# Nanobody against a putative HTH transcription regulator: substitutions at an acidic, greasy helical site

The target is a putative transcription regulator containing a helix-turn-helix (HTH) domain, a fold best known for binding DNA. The binder is a nanobody. Its site on the target poses a mixed chemical problem: greasy residues (Ile33, Val36, Ile40, Leu53, Ile60) sit among acids (Asp37, Asp41, Glu61, Glu64, Glu65). A binder has to cover the first group without leaving the second unsatisfied.

Both the structures and the binding changes described here are a computational model's predictions; none of them was observed in an experiment.

Target sequence: MATRTAPLTRYMELVAAFPLRPLRSEAQLDRAIKVVDGLIDQAKRTKDEEDYLDVLGTLIEGYEEVHHPMGEVSGIGMLIHLMEARGVNQAGVSQGASLPLSTVSEILAGKRKLNVKHIKALSRFFKVAPGLFIDQQ

Starting nanobody: QVQLVESGGGLVRTGGSLRLSCAASGSGVRIYRAKWYRQAPGLQREWIATIKYDGSTTYASSVEGRFTGSRENEETVYLYLNNLEPEDTAVYYCEVVLRPSFKSYWGQGTQVTVSS

Residues are numbered sequentially along each chain, not by an antibody numbering scheme. In the starting model, the binder's CDR1 supplied Arg30, Tyr32 and Arg33, CDR2 supplied Tyr53, and CDR3 supplied Val97, Arg99, Pro100 and Phe102. The starting design was the first running best.

## 1. S27V + R33N

Both substitutions were in CDR1. Ser27 had no steady contact with the target, while Arg33 lay against Ile40 and formed a salt bridge with Asp41.

Together they were predicted to diminish binding, so the running best was unchanged. Val27 reached the target's Gln136, but Asn33 kept only a marginal contact with Ile40. Binder Arg99 gained a salt bridge with Glu64, while Tyr32 lost Ile33 and Tyr53 lost its hydrogen bond to Glu64. A likely factor is that neutral Asn33 could not replace the charge pairing with Asp41, though the two changes were not separated.

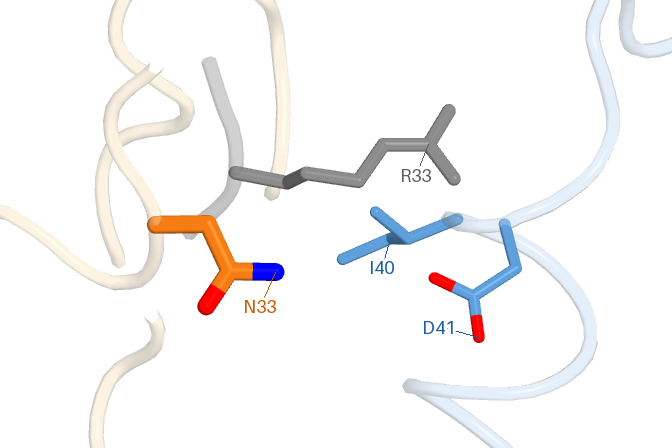
Close-up of R33N, with the old side chain in gray, the new one in orange and target residues Ile40 and Asp41 in blue. The close-ups each come from a single predicted structure, whose polar contacts are dashed; some don't hold up in repeat predictions, and the text doesn't count them.

## 2. P100L

Pro100, in CDR3, rested against the target's Glu61. This substitution exchanged it for a larger, more flexible greasy side chain.

Computed binding was essentially level, and the running best stayed in place. Leu100 touched the same Glu61 in a slightly shifted pose. One greasy residue had probably stood in for another, with no new partner gained.

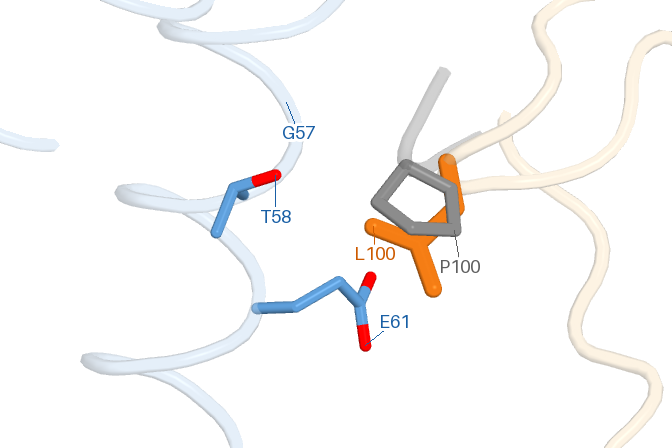
Close-up of P100L, with target residues Gly57, Thr58 and Glu61.

## 3. V97L

Val97, near the start of CDR3, made a greasy contact with the target's Ile40. Leucine there is one carbon longer.

Predicted affinity was lower, and the substitution was not carried forward. Leu97 still touched Ile40, and the pose shifted. The contacts do not account for the loss; the extra bulk may have fitted less well.

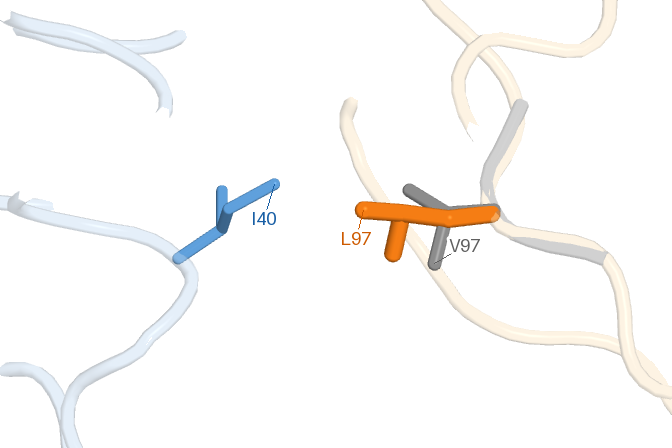
Close-up of V97L, with the old binder laid onto the new pose and target residue Ile40 shown.

## 4. S27L + R33H

This round returned to the two CDR1 positions of round 1. In the running best, Ser27 still had no steady partner, and Arg33 still contacted Ile40 and paired with Asp41.

The modelled interaction got weaker, and the running best stood. The model did not settle on a dependable pose, so no new contacts can be read for Leu27 or His33. Histidine is a less reliable positive charge than arginine, which may have weakened the pairing with Asp41, but Leu27 could also have contributed.

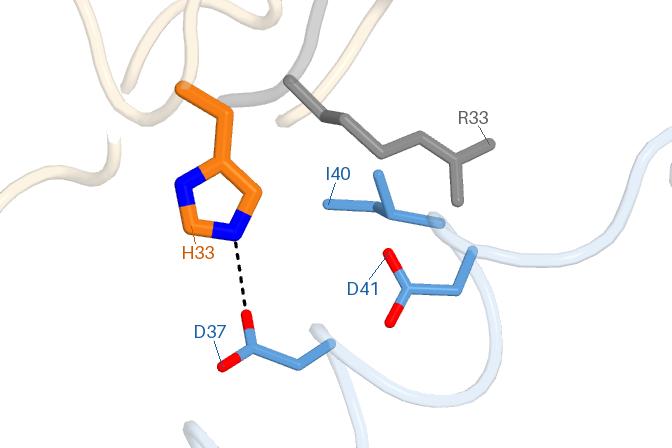
Close-up of R33H, with target residues Asp37, Ile40 and Asp41.

## 5. R30N + Y32M

Here two CDR1 contact residues changed at once. Arg30 formed salt bridges with Glu61 and Glu65 and lay against Met70. Tyr32 touched Ile33, Val36, Asp37 and Ile40, with hydrogen bonds to Asp37 and to the backbone of Ile33.

Computed binding went down, leaving the running best as it was. The predicted placement was too uncertain to assign new contacts. The pair removed a positive charge and an aromatic hydroxyl from a site rich in acids, a plausible reason for the drop, but the round cannot say which change mattered more.

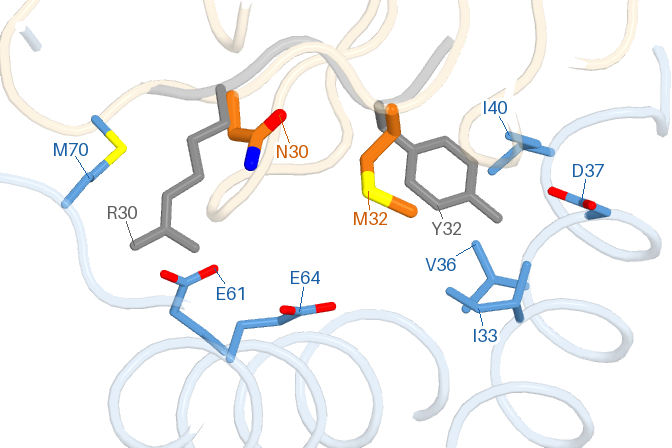
Close-up of R30N and Y32M, with the variant laid onto the earlier design's pose and target residues Ile33, Val36, Asp37, Ile40, Glu61, Glu64 and Met70.

## 6. P100Y

Position 100 in CDR3 came up again, this time with an aromatic residue that also carries a hydroxyl. Pro100 had touched only Glu61.

The substitution was predicted to boost binding, and P100Y became the running best. Tyr100 spread over Gly57, Ile60, Glu61 and Glu64 and hydrogen-bonded to Glu64. Arg99 gained a salt bridge with Glu64, while Arg30 lost its bridge to Glu61. The larger side chain, both greasy and polar, probably suited this mixed patch better than proline did.

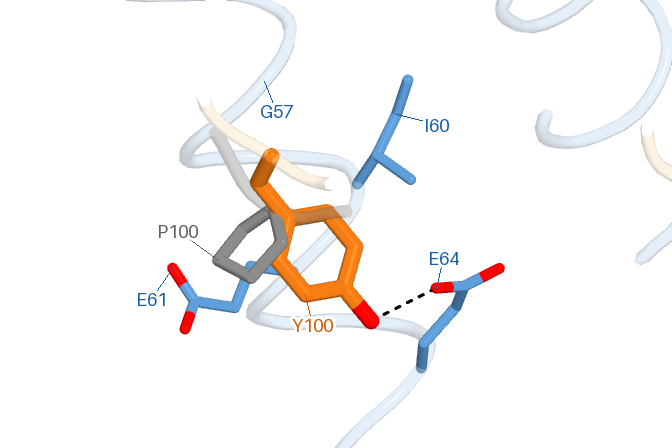
Close-up of P100Y, with target residues Gly57, Ile60, Glu61 and Glu64.

## 7. R99L

Arg99, beside the new Tyr100 in CDR3, formed a salt bridge with Glu64. Leucine replaced its charge with a greasy side chain.

Predicted affinity hardly moved, so the running best kept Arg99. Leu99 settled against Ile60 and Glu61, but Tyr100 lost its contacts with those same two residues, and Tyr32 lost Ile33. At the edge, Gln3 gained Val128 and Ala129, and the backbone of Val5 hydrogen-bonded to His81. The new greasy contact was probably offset by the lost salt bridge and by Tyr100's reduced contact.

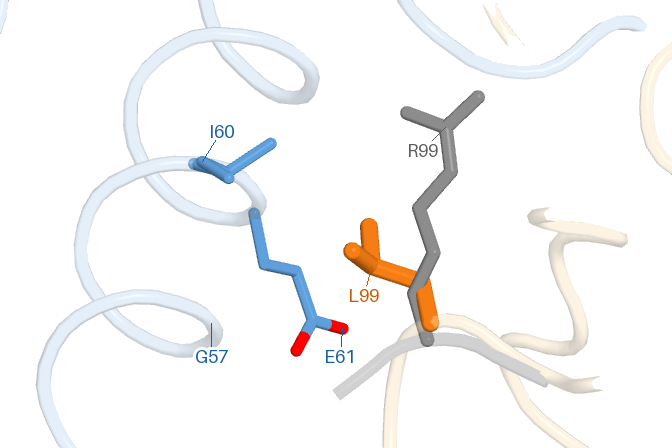
Close-up of R99L, with the old binder laid onto the new pose and target residues Gly57, Ile60 and Glu61.

## 8. Y53M

Tyr53, in CDR2, touched Ile33 and Glu64 and hydrogen-bonded to Glu64. Methionine is greasy and flexible but has no hydroxyl.

The modelled interaction weakened, and Tyr53 was retained. The model gave no trustworthy placement for Met53. Losing the hydrogen bond to Glu64 is a reasonable explanation, since methionine offers that acid little in return.

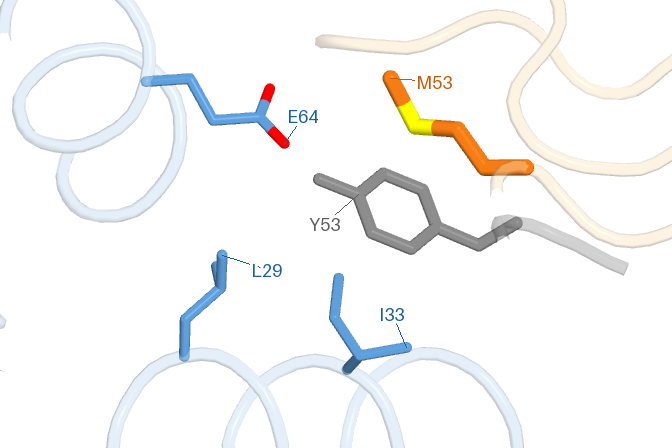
Close-up of Y53M, with the variant laid onto the earlier design's pose and target residues Leu29, Ile33 and Glu64.

## 9. F102L

Phe102, in CDR3, covered Val36, Leu53 and Gly57 on the target. Leucine is also greasy, but smaller and not aromatic.

Computed binding fell sharply, and the running best did not change. No reliable pose emerged, so the contacts cannot show what went wrong. Leucine may simply have filled less of the space that the phenylalanine ring had occupied in this design.

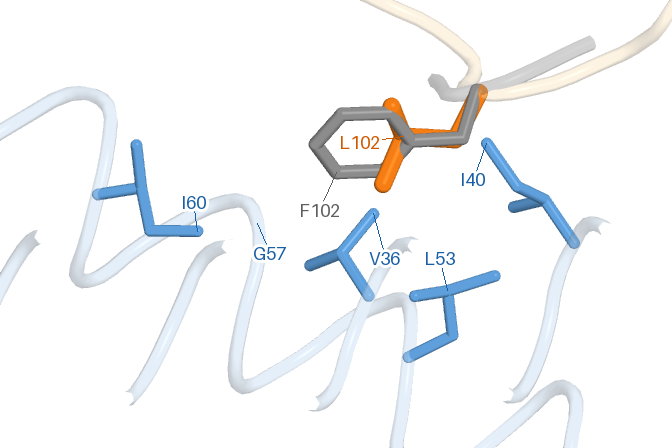
Close-up of F102L, with the variant laid onto the earlier design's pose and target residues Val36, Ile40, Leu53, Gly57 and Ile60.

## 10. S101G

Ser101 sits between Tyr100 and Phe102 and had no steady contact of its own. Glycine removed its side chain.

Predicted affinity was lower, and Ser101 stayed in the running best. Gly101 came only marginally near Asp54. Phe102 gained Ile40, but Tyr100 lost its contact with Ile60 and both its contact and its hydrogen bond with Glu64. Glycine makes a backbone more flexible, which may have left the neighboring side chains less well held.

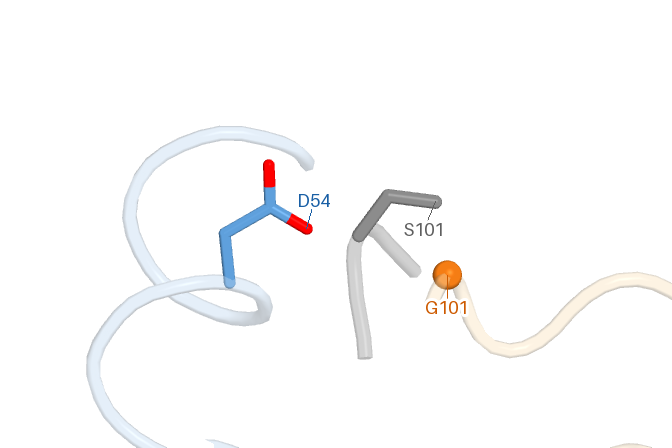
Close-up of S101G, with target residue Asp54.

## 11. G28S

Gly28, in CDR1, had no steady target contact. Serine added a small polar side chain.

The model saw no meaningful change in binding, and the running best kept Gly28. Ser28 found no steady partner either, despite a shift in pose. With no contact before or after, a neutral result is unsurprising.

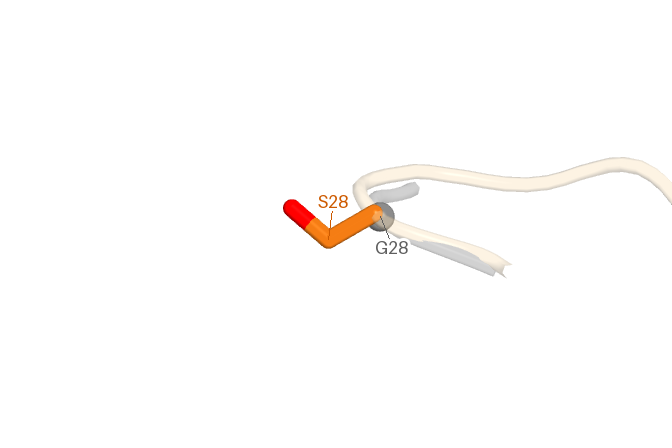
Close-up of G28S, with the old binder laid onto the new pose and no target residue close enough to be drawn.

## 12. R99L + Y100P

Two neighboring CDR3 residues changed together. Arg99 formed a salt bridge with Glu64; Tyr100 touched Gly57, Ile60, Glu61 and Glu64 and hydrogen-bonded to Glu64. The pair restored the original proline at position 100, now next to a leucine.

Computed binding rose by a large margin, and this design became the running best. Leu99 lay against Ile60, and Pro100 against Gly57 and Glu61. Arg19 gained a salt bridge with Glu84, Arg30 gained a hydrogen bond to the backbone of Glu64, and Tyr32 lost Ile33. Since R99L beside Tyr100 had made little difference in round 7, the gain seems to depend on the combination: a greasy residue at 99 next to a compact, rigid one at 100.

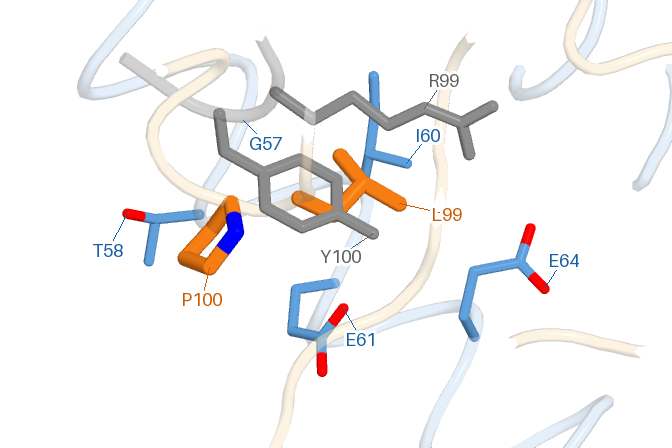
Close-up of R99L and Y100P, with target residues Gly57, Thr58, Ile60, Glu61 and Glu64.

## 13. F102Y

In the new running best, Phe102 still covered Val36, Leu53 and Gly57. Tyrosine keeps the aromatic ring and adds a hydroxyl.

This was predicted to diminish binding severely, and Phe102 was kept. The binder took up a different pose, in which Tyr102 touched Ile60 and hydrogen-bonded to Glu64 rather than covering its former greasy partners. The added polar group was probably a poor match for that greasy surface.

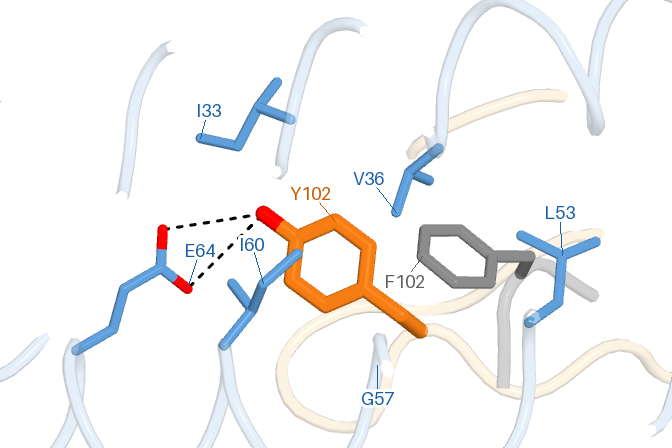
Close-up of F102Y, with target residues Ile33, Val36, Leu53, Gly57, Ile60 and Glu64.

## 14. L99G

Leu99 touched the target's Ile60. Glycine took the whole side chain away.

The modelled interaction became weaker, so Leu99 remained. Gly99 had no steady contact. Elsewhere Ser7 reached Glu84, Arg30 formed a salt bridge with Glu64 and Tyr32 recovered Ile33, yet these gains did not make up the difference. Losing the greasy cover over Ile60 is the likeliest cause.

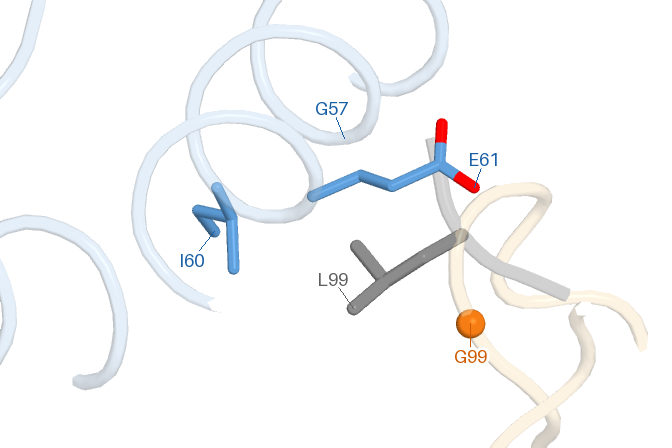
Close-up of L99G, with target residues Gly57, Ile60 and Glu61.

## 15. F102L

This substitution, first seen in round 9, was repeated beside Leu99 and Pro100. Phe102 again covered Val36, Leu53 and Gly57.

Predicted affinity came out about equal, and the running best was left alone. Leu102 kept all three contacts. Tyr32 regained Ile33 and Leu99 gained Gly57, while Pro100 lost Gly57. Here leucine's greasy side chain seems to have been sufficient, unlike in the earlier background.

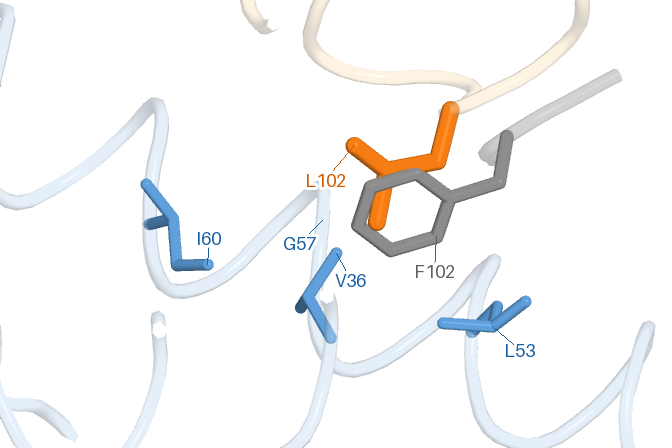
Close-up of F102L, with target residues Val36, Leu53, Gly57 and Ile60.

## 16. G28S + F102L

This round joined two substitutions already seen singly. Gly28 now had a marginal contact with Glu61, and Phe102 covered Val36, Leu53 and Gly57.

Again the computed binding was practically unchanged, and neither substitution was carried forward. Ser28 had no steady contact, while Leu102 held its three. Tyr32 gained Ile33 and Leu99 gained Gly57; Arg30 lost its hydrogen bond to the Glu64 backbone, and Pro100 lost Gly57. The small gains and losses probably cancelled out.

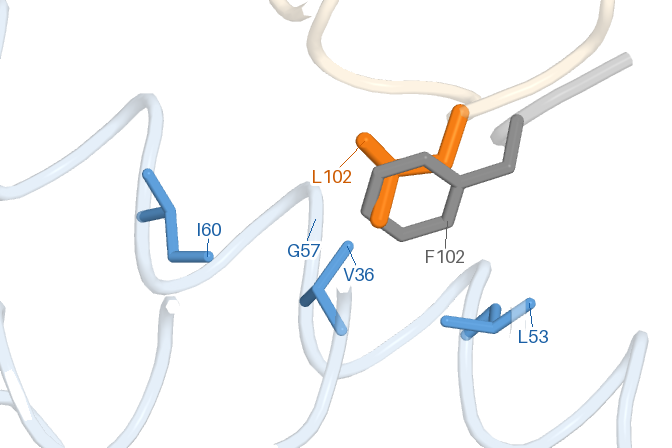
Close-up of F102L from the G28S + F102L design, with target residues Val36, Leu53, Gly57 and Ile60.

## 17. S101G

Ser101 was tested once more, now between Pro100 and Phe102. It still had no steady target contact.

Predicted affinity was much lower, and the running best kept its serine. Gly101 only grazed Asp54. Leu99 gained Glu61, but Pro100 lost that residue and Arg19 lost its salt bridge with Glu84. Added backbone flexibility is again a plausible cause, as it was in round 10.

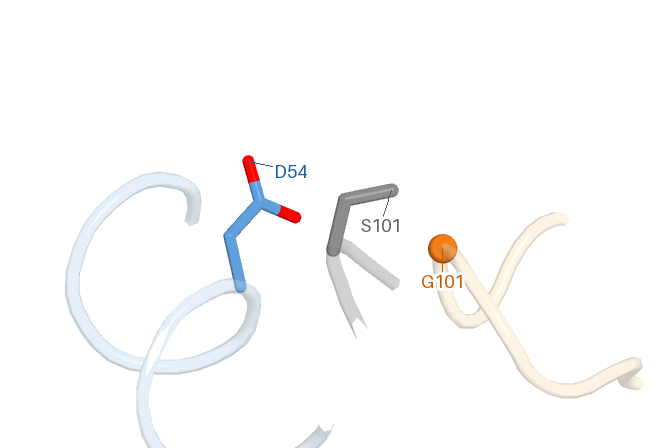
Close-up of S101G, with target residue Asp54.

## The final design

The overall best was the design from round 12. Because that round restored Pro100, it differs from the starting nanobody only by R99L, and its computed binding was far stronger than the start's. The model's confidence in the interface was moderate.

Final nanobody: QVQLVESGGGLVRTGGSLRLSCAASGSGVRIYRAKWYRQAPGLQREWIATIKYDGSTTYASSVEGRFTGSRENEETVYLYLNNLEPEDTAVYYCEVVLLPSFKSYWGQGTQVTVSS

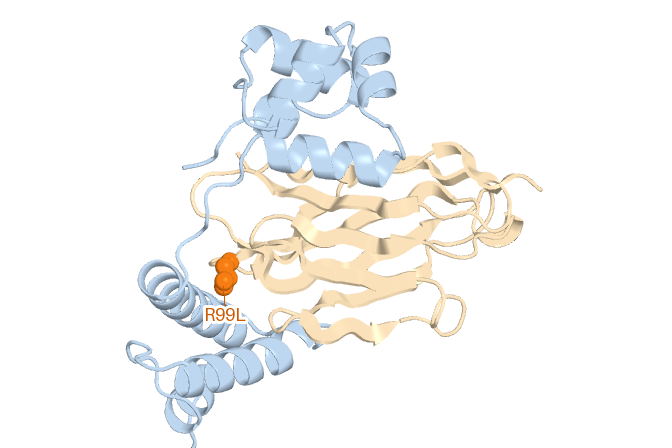
The whole final complex, with the target in pale blue, the binder in pale orange and the side chain that differs from the start as orange spheres.

## What this target wants from a binder

The predictions favor a greasy CDR3 tip flanked by polar and charged residues from CDR1 and CDR2.

Position 102 needs a greasy side chain over Val36, Leu53 and Gly57. Phenylalanine served in both backgrounds, leucine only beside Leu99 and Pro100, and tyrosine is best avoided. Positions 99 and 100 should be chosen together: leucine with proline was the strongest pairing, whereas tyrosine at 100 helped when 99 was arginine. Glycine at 99 gave up the contact with Ile60. Serine at 101 is worth keeping although it touches little, since glycine was unfavorable both times. At 97, valine was preferred to leucine.

In CDR2, Tyr53 offers Glu64 a hydrogen bond that methionine could not. In CDR1, the predictions favor keeping Arg33 near Asp41, and Arg30 and Tyr32 among the acids, but these positions were only changed alongside others, so their individual weight is uncertain. Position 28 appears tolerant of glycine or serine.

The broader lesson is to match acids with positive charge or hydrogen bonds, cover the greasy patch with greasy side chains, and retest a substitution when its neighbors change.